The starting design is a 66-residue minibinder that lays two helices against a transcription regulator PadR N-terminal domain-containing protein from Lactobacillaceae.

Target: MNNSQLLKGILEGCVLFVISDGEIYGYELVQKLNKLGFTDLIGGTVYPLLQKLEKRGDLSSQRKPSSEGPSRKYYSLTTQGRKQMTEFADQWQSLELVVNQIISRKGEQDD

Starting design: MEKYVRGMRRAYDELAEELTLEELREWHEDNVWNMALEIAAKGYDLEEARKALDEEFEEAMEELAQ

Predicted complex (target, then binder):
């Protein structure tokens, strides 16, 4: 297992949570993720992830025209995406407990 | 600007693992303005950002076609 695969799985769940409040386009999503702590994250990482989630059925998209510039592609959660979002939260909590317990065992089992 | 454009190069390479080259070109057309707007928000010219993204995309397509 390498770090990029782990981070990508975590990022997928985070993206679903950010989109859950309402439709958003990719630029806004990258900004929100940066503000929340993914400070090195760029569109080059996020946009392929959005494509994957849409192809998988977790997101839907709608293109909206703009009179002041190019049209924008907005993403929303599907019903499947909301289910995946809640499953991610449960899976993260379970994983966090296991990892923390293993890390702390070196201090408790130091024989 | 170059680091943001190079970051988009990773997007094209990653998508090519799942998409045909025709599908990748469609994806680029659907998303290039969103990417250019992101770069422009960093303080760069929008038209220059679009041009740089198109050049990077075409370079990626040439490499992937080989």
């Amino acid at each position: 297992m390498n770090n990029s695969q782990l981070l990508k799985g975590i990022l997928e769940g985070c993206v679903l949570f950010v989109i859950s409040d309402g439709e958003i386009y990719g630029y806004e999503l990258v900004q929100k993720l940066n503000k929340l702590g993914f400070t090195d994250l760029i569109g080059g990482t996020v946009y392929p992830l959005l494509q994957k989630l849409e192809k998988r059925g977790d997101l839907s998209s709608q293109r909206k025209p703009s009179s002041e510039g190019p049209s924008r592609k907005y993403y929303s959660l599907t019903t499947q995406g909301r289910k995946q979002m809640t499953e991610f939260a449960d899976q993260w909590q379970s994983l966090e407990l296991v990892v923390n317990q293993i890390i702390s065992r070196k201090g408790e089992q130091d024989d | 600007m170059e680091k943001y454009v190079r970051g988009m190069r990773r997007a094209y390479d990653e998508l090519a693992e799942e998409l045909t080259l025709e599908e990748l070109r469609e994806w680029h057309e659907d998303n290039v303005w969103n990417m250019a707007l992101e770069i422009a928000a960093k303080g760069y010219d929008l038209e220059e950002a679009r041009k740089a993204l198109d050049e990077e995309f075409e370079e990626a397509m040439e490499e992937l076609a080989q």

Binder helix 1 rests on the target's Gly43, Gly44, Tyr47, Pro48 and Gln51. Helix 2 shares Tyr47 and also reaches target Tyr27, Arg63 and Pro70. All structures and binding outcomes here are computed estimates, and none has been measured. Mutations always refer to the binder.

## Candidate 1: Leu15Tyr

In the Leu15Tyr variant, the predicted interaction with the target is weakened. Leu15 packs against target Pro48 and Gln51, whereas the tyrosine variant cannot be placed reliably. A long, rigid ring probably fits poorly here, and leucine stays.

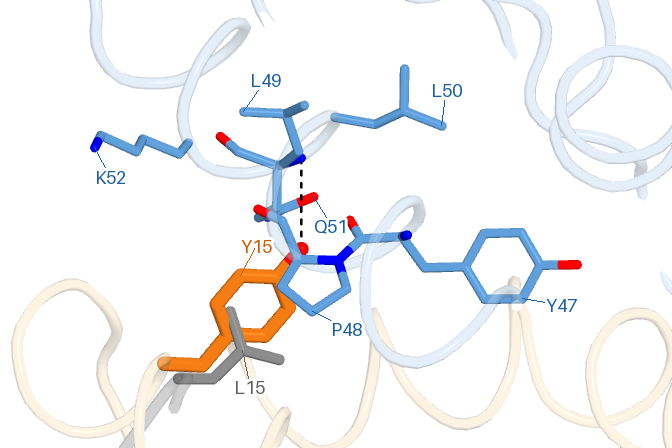
Leu15Tyr near target Pro48 and Gln51, with the old side chain gray, the new one orange and target residues blue. Throughout, dashed lines are the polar contacts of just the one model drawn; only those that persist from model to model count as bonds in the text.

## Candidate 2: Glu38Arg

With Glu38Arg, the binder is expected to bind less strongly. Glu38 lies against target Tyr27 and hydrogen-bonds to Tyr47 and the Gly43 backbone. The variant's pose is uncertain, plausibly because arginine puts a positive hydrogen-bond donor where a negative acceptor sat.

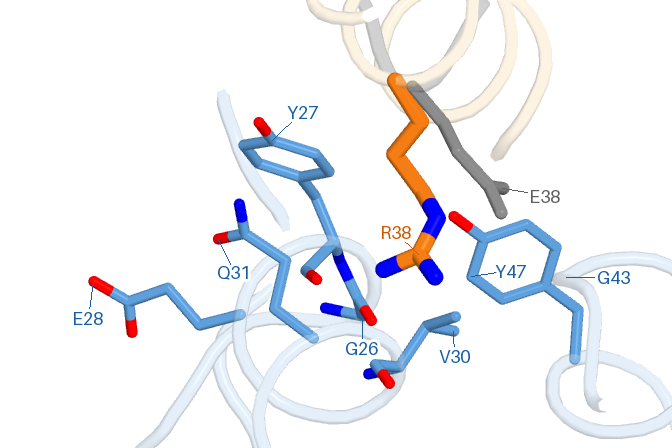
Glu38Arg overlaid on the earlier pose, near target Tyr27, Gly43 and Tyr47.

## Candidate 3: Glu38Ala

Against Glu38Ala, the starting design remains the better predicted binder. No dependable pose emerges. Alanine removes the carboxylate without adding bulk or positive charge, which suggests the acid itself contributes something.

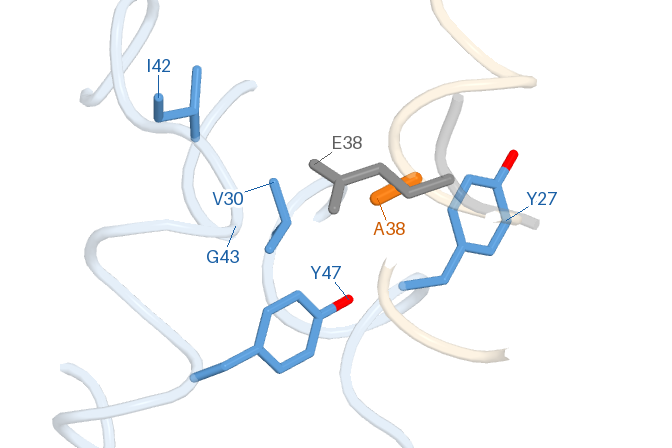
Glu38Ala beside target Tyr27, Gly43 and Tyr47.

## Candidate 4: Glu38Asp

In the Glu38Asp variant, the modelled interaction is roughly preserved. The shorter acid only grazes target Tyr27, Val30, Gly43 and Tyr47, without glutamate's hydrogen bonds, and binder Met8 slips off target Gly43. Negative charge may therefore matter more than those exact bonds. With no gain, Glu38 stays.

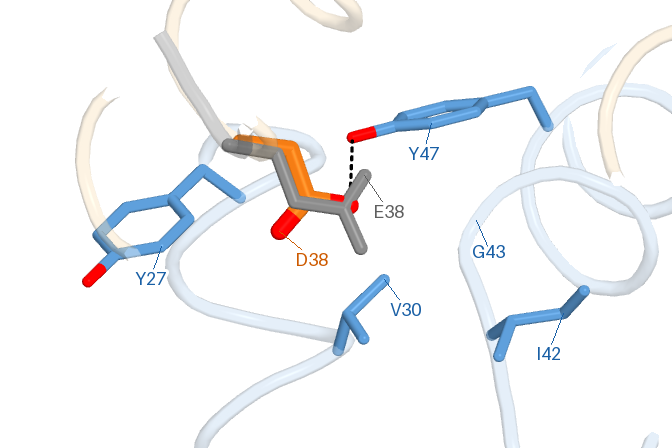
Glu38Asp beside target Tyr27, Val30, Gly43 and Tyr47.

## Candidate 5: Glu38Lys

Given Glu38Lys, the binder is predicted to hold the target less tightly. Glutamate's well-defined contacts give way to an uncertain placement. Lysine, like arginine, reverses the charge, again pointing to a preference for an acid.

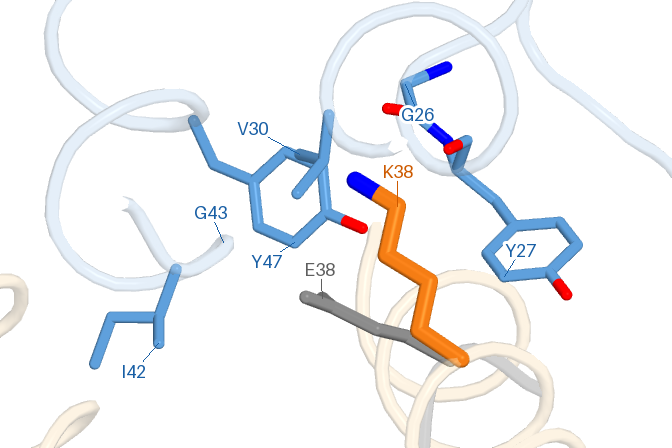
Glu38Lys superimposed on the earlier pose, near target Tyr27, Gly43 and Tyr47.

## Candidate 6: Glu14Pro

Glu14Pro about matches the starting design in predicted binding. The salt bridge from Glu14 to target Lys8 disappears, proline makes no lasting contact, and binder Met8 leaves target Gly44. The bridge seems dispensable, though the contacts don't explain why a helix-disrupting residue is tolerated. The mutation is not kept.

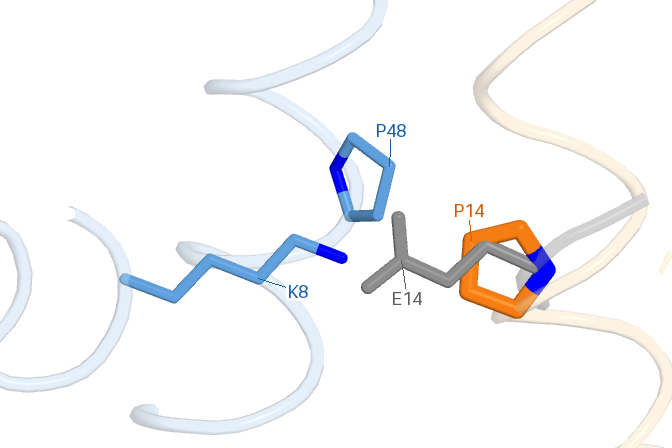
Glu14Pro with target Lys8 and Pro48.

## Candidate 7: Asn34Pro/Glu38Ala

In the Asn34Pro/Glu38Ala variant, the computed interaction is weakened. Asn34 only brushes target Tyr47, Arg72 and Lys73, and the double mutant has no trustworthy pose. Proline could distort helix 2, but Glu38Ala is already unfavorable alone, so proline's share is unknown.

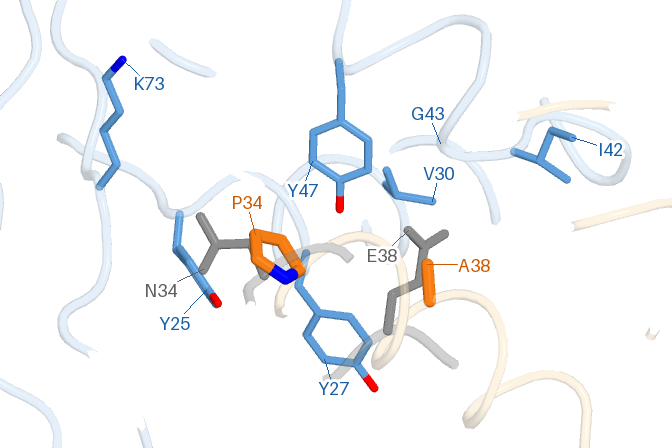
Asn34Pro/Glu38Ala near target Tyr27, Tyr47 and Lys73.

## Candidate 8: Met8Ser

With Met8Ser, weaker binding is expected. Met8 covers target Gly43, Gly44 and Tyr47, while the serine variant finds no convincing placement. Glycines leave backbone exposed for a long, flexible side chain to lie on, and small, polar serine probably cannot supply that cover.

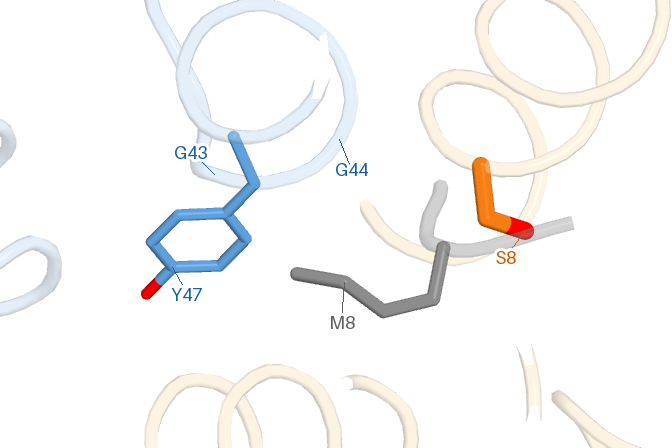
Met8Ser facing target Gly43, Gly44 and Tyr47.

## Candidate 9: Ala11Pro/Leu37Phe

Set against Ala11Pro/Leu37Phe, the starting design is still predicted to bind better. Ala11 nestles against target Gly44 and Pro48, and Leu37 just skims target Arg72. The variant's position is unresolved. Either a kink in helix 1 or the added ring could be responsible.

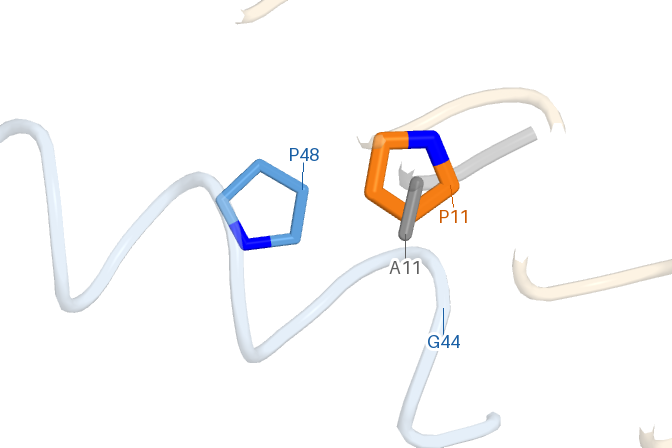
Ala11Pro, one of the two mutations, beside target Gly44 and Pro48.

## Candidate 10: Trp27Phe/Ala41Leu

In the Trp27Phe/Ala41Leu variant, the predicted interaction is greatly strengthened, making this the best design so far. Trp27 packed only on target Tyr47, but Phe27 also reaches Pro48 and Gln51. Leu41 lightly touches target Tyr27 and Gln31, where Ala41 had packed on Tyr27.

Elsewhere, binder Lys3 meets target Ile42, binder Leu19 meets Gln51, and binder Asp30 gains a salt bridge to Lys73, while Met8 loses its target contacts. The smaller ring may let the binder reseat, but neither mutation is tested alone, so they share the credit. Both carry forward.

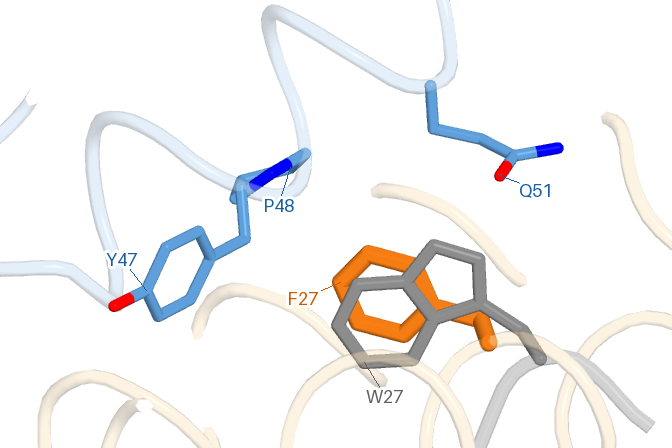
Trp27Phe, one of the two mutations, against target Tyr47, Pro48 and Gln51.

## Candidate 11: Glu38Lys

If Glu38Lys is made in this new background, the binder is expected to bind far less strongly. Glu38 still hydrogen-bonds to target Gly43 and Tyr47, and lysine again leaves the pose in doubt. The improved interface apparently cannot absorb this charge reversal.

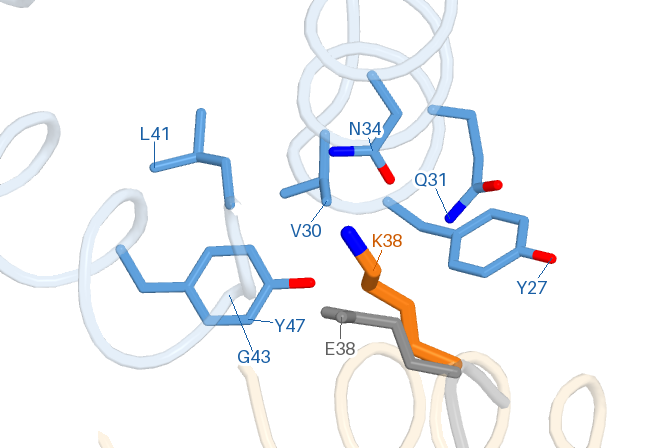
Glu38Lys laid onto the earlier pose, near target Tyr27, Gly43 and Tyr47.

## Candidate 12: Ala11Val

Compared with Ala11Val, the best design so far is much the better predicted binder. Ala11 sits against target Pro48, and the valine variant cannot be positioned with confidence. Valine's branch probably crowds this close approach, and it also suits a helix less well.

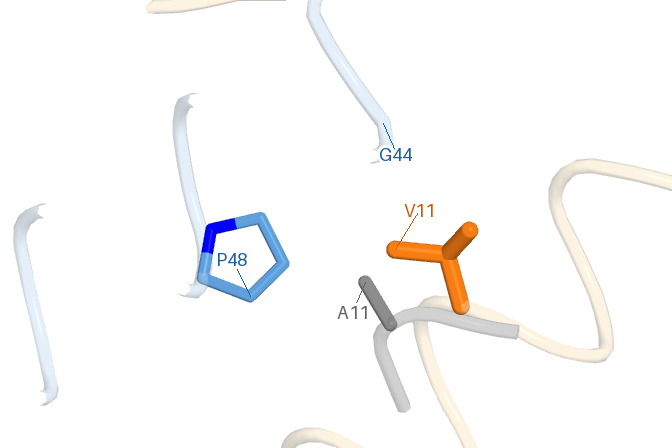
Ala11Val next to target Gly44 and Pro48.

## Candidate 13: Leu19His

In the Leu19His variant, the modelled interaction is greatly weakened. Leu19, in the loop between the helices, packs on target Gln51. Histidine keeps that contact and adds Lys55, but binder Glu38 loses its hydrogen bond to target Tyr47. The polar ring may shift the binder unfavorably, though these contacts hardly explain so large a drop.

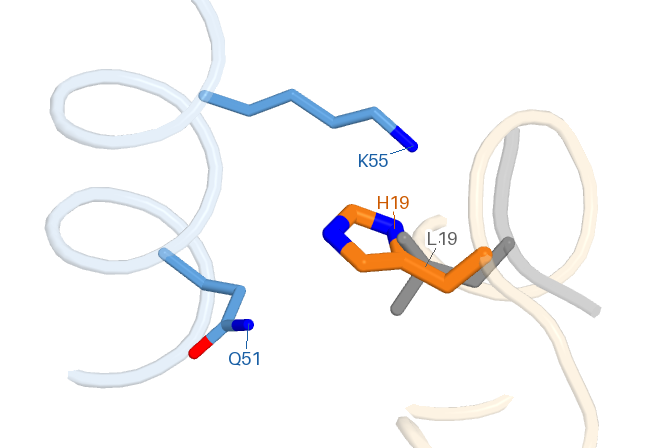
Leu19His with target Gln51 and Lys55.

## Candidate 14: Asp30Lys/Asn31Met

With Asp30Lys/Asn31Met, the binder is predicted to bind much less strongly. Asp30 forms salt bridges with target Arg63 and Lys73, and Asn31 rests on target Tyr47. The variant has no reliable pose. Repulsion between lysine and that positive patch is a likely cause, but methionine may contribute too.

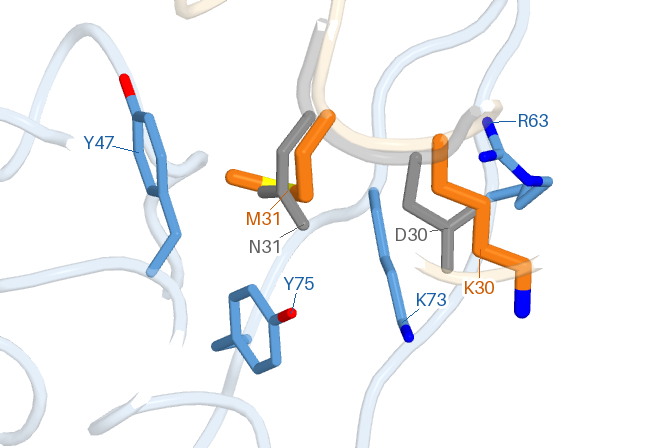
Asp30Lys/Asn31Met overlaid on the earlier pose, near target Tyr47, Arg63 and Lys73.

## Candidate 15: Leu37Met

Leu37Met outperforms the best design so far in predicted binding and is carried forward. Leu37 by now packs on target Tyr27, and methionine does the same, while binder Met8 regains target Tyr47. An unbranched, flexible chain may settle against the ring more comfortably.

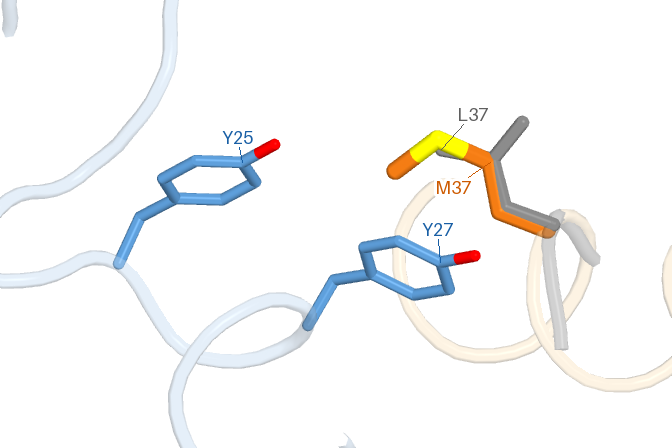
Leu37Met beside target Tyr25 and Tyr27.

## Candidate 16: Lys42Glu

In the Lys42Glu variant, the computed interaction is strengthened, so this mutation is kept too. Neither side chain touches the target consistently, but binder Glu26 gains a salt bridge to target Arg63. Direct contacts at position 42 don't explain the gain. A more negative binder may simply suit the target's basic residues.

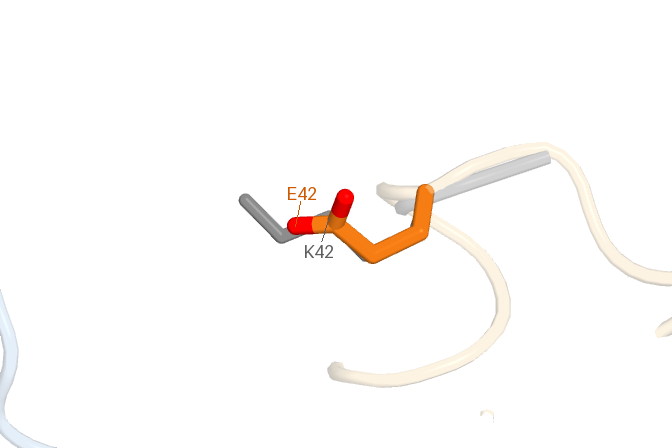
Lys42Glu, with no target residue close enough to draw.

## Candidate 17: Asn34Phe/Glu38Asn

Given Asn34Phe/Glu38Asn, the binder is expected to bind far less strongly. Asn34 packs on target Tyr27 and Tyr47, and phenylalanine extends this to Tyr25, Pro70, Ser71 and Arg72. Asn38 keeps the hydrogen bond to target Tyr47 but trades the Gly43 backbone for that of Tyr27.

Binder Met8 and Leu41 pick up target Gly44 and Gln31, respectively. However, binder Glu26 loses its bridge to Arg63, Asp30 stops packing on Lys73, and Met35 leaves Gly43. The lost charge, displacement by the ring, or both may outweigh the wider contact.

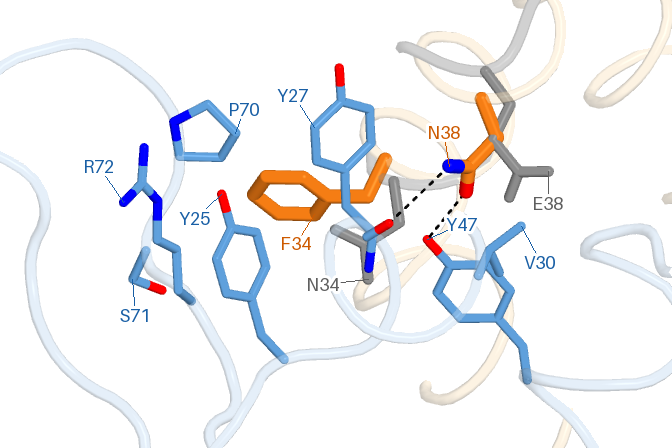
Asn34Phe/Glu38Asn among target Tyr25, Tyr27, Tyr47, Pro70 and Arg72.

## Candidate 18: Glu38Leu

Next to Glu38Leu, the best design so far remains the stronger predicted binder by a wide margin. Glu38 packs on target Tyr27 and Val30 and hydrogen-bonds to Gly43 and Tyr47, whereas the leucine variant's placement is unclear. Hydrophobic bulk seems to be no substitute for a carboxylate.

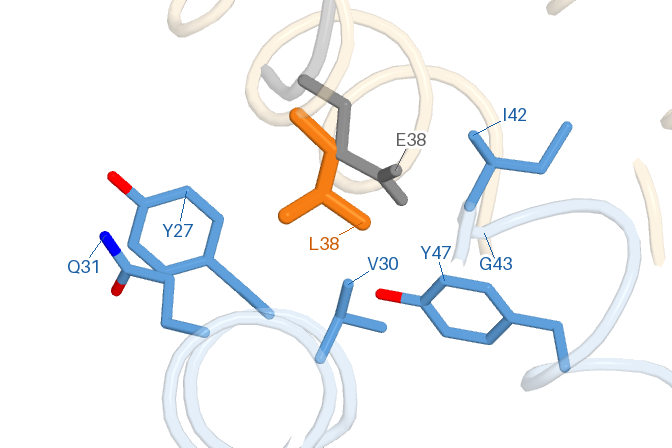
Glu38Leu near target Tyr27, Val30, Gly43 and Tyr47.

## The resulting design

The best overall is candidate 16, carrying Trp27Phe/Leu37Met/Ala41Leu/Lys42Glu. It has a confidently modelled interface and is predicted to bind far better than the starting design.

Final sequence: MEKYVRGMRRAYDELAEELTLEELREFHEDNVWNMAMEIALEGYDLEEARKALDEEFEEAMEELAQ

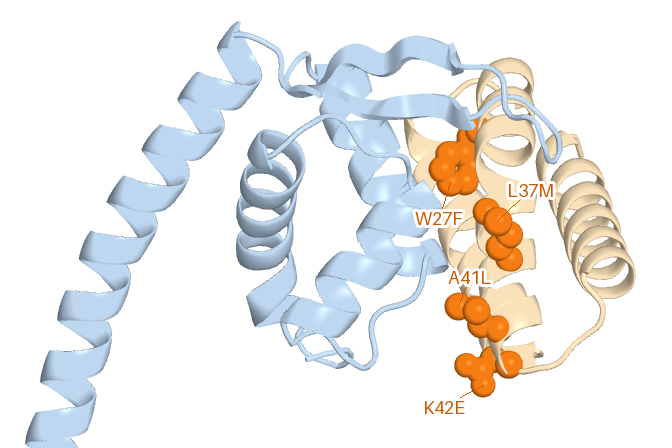
The whole final complex, with the target pale blue, the binder pale orange and the changed side chains as orange spheres.

## What this target wants

The predictions favor close packing around target Tyr47, Pro48 and Gln51. The binder supplies this with small Ala11, aliphatic Leu15 and Leu19, and aromatic Phe27, supported by Asn31 and Met35. Target Tyr27 is covered by binder Asn34, Met37 and Leu41, with methionine preferred to leucine at 37. Phe27 and Leu41 are supported only as a pair.

They also favor well-placed acids. Binder position 38 does best with a carboxylate: glutamate hydrogen-bonds to target Tyr47 and the Gly43 backbone, and aspartate does about as well in the starting design. Binder Glu26 and Asp30 complement the target's Arg63 and Lys73 patch, and glutamate beats lysine at binder position 42 without a steady contact.

On these predictions, avoid positive or nonpolar residues at binder position 38, valine at 11, tyrosine at 15 and histidine at 19. Lysine at 30 is suspect, though tested only in a pair. Serine at 8 hurts the starting design, although Met8 is not among the final design's main contacts. Extra contacts deserve caution when they come at the cost of existing hydrogen bonds and salt bridges.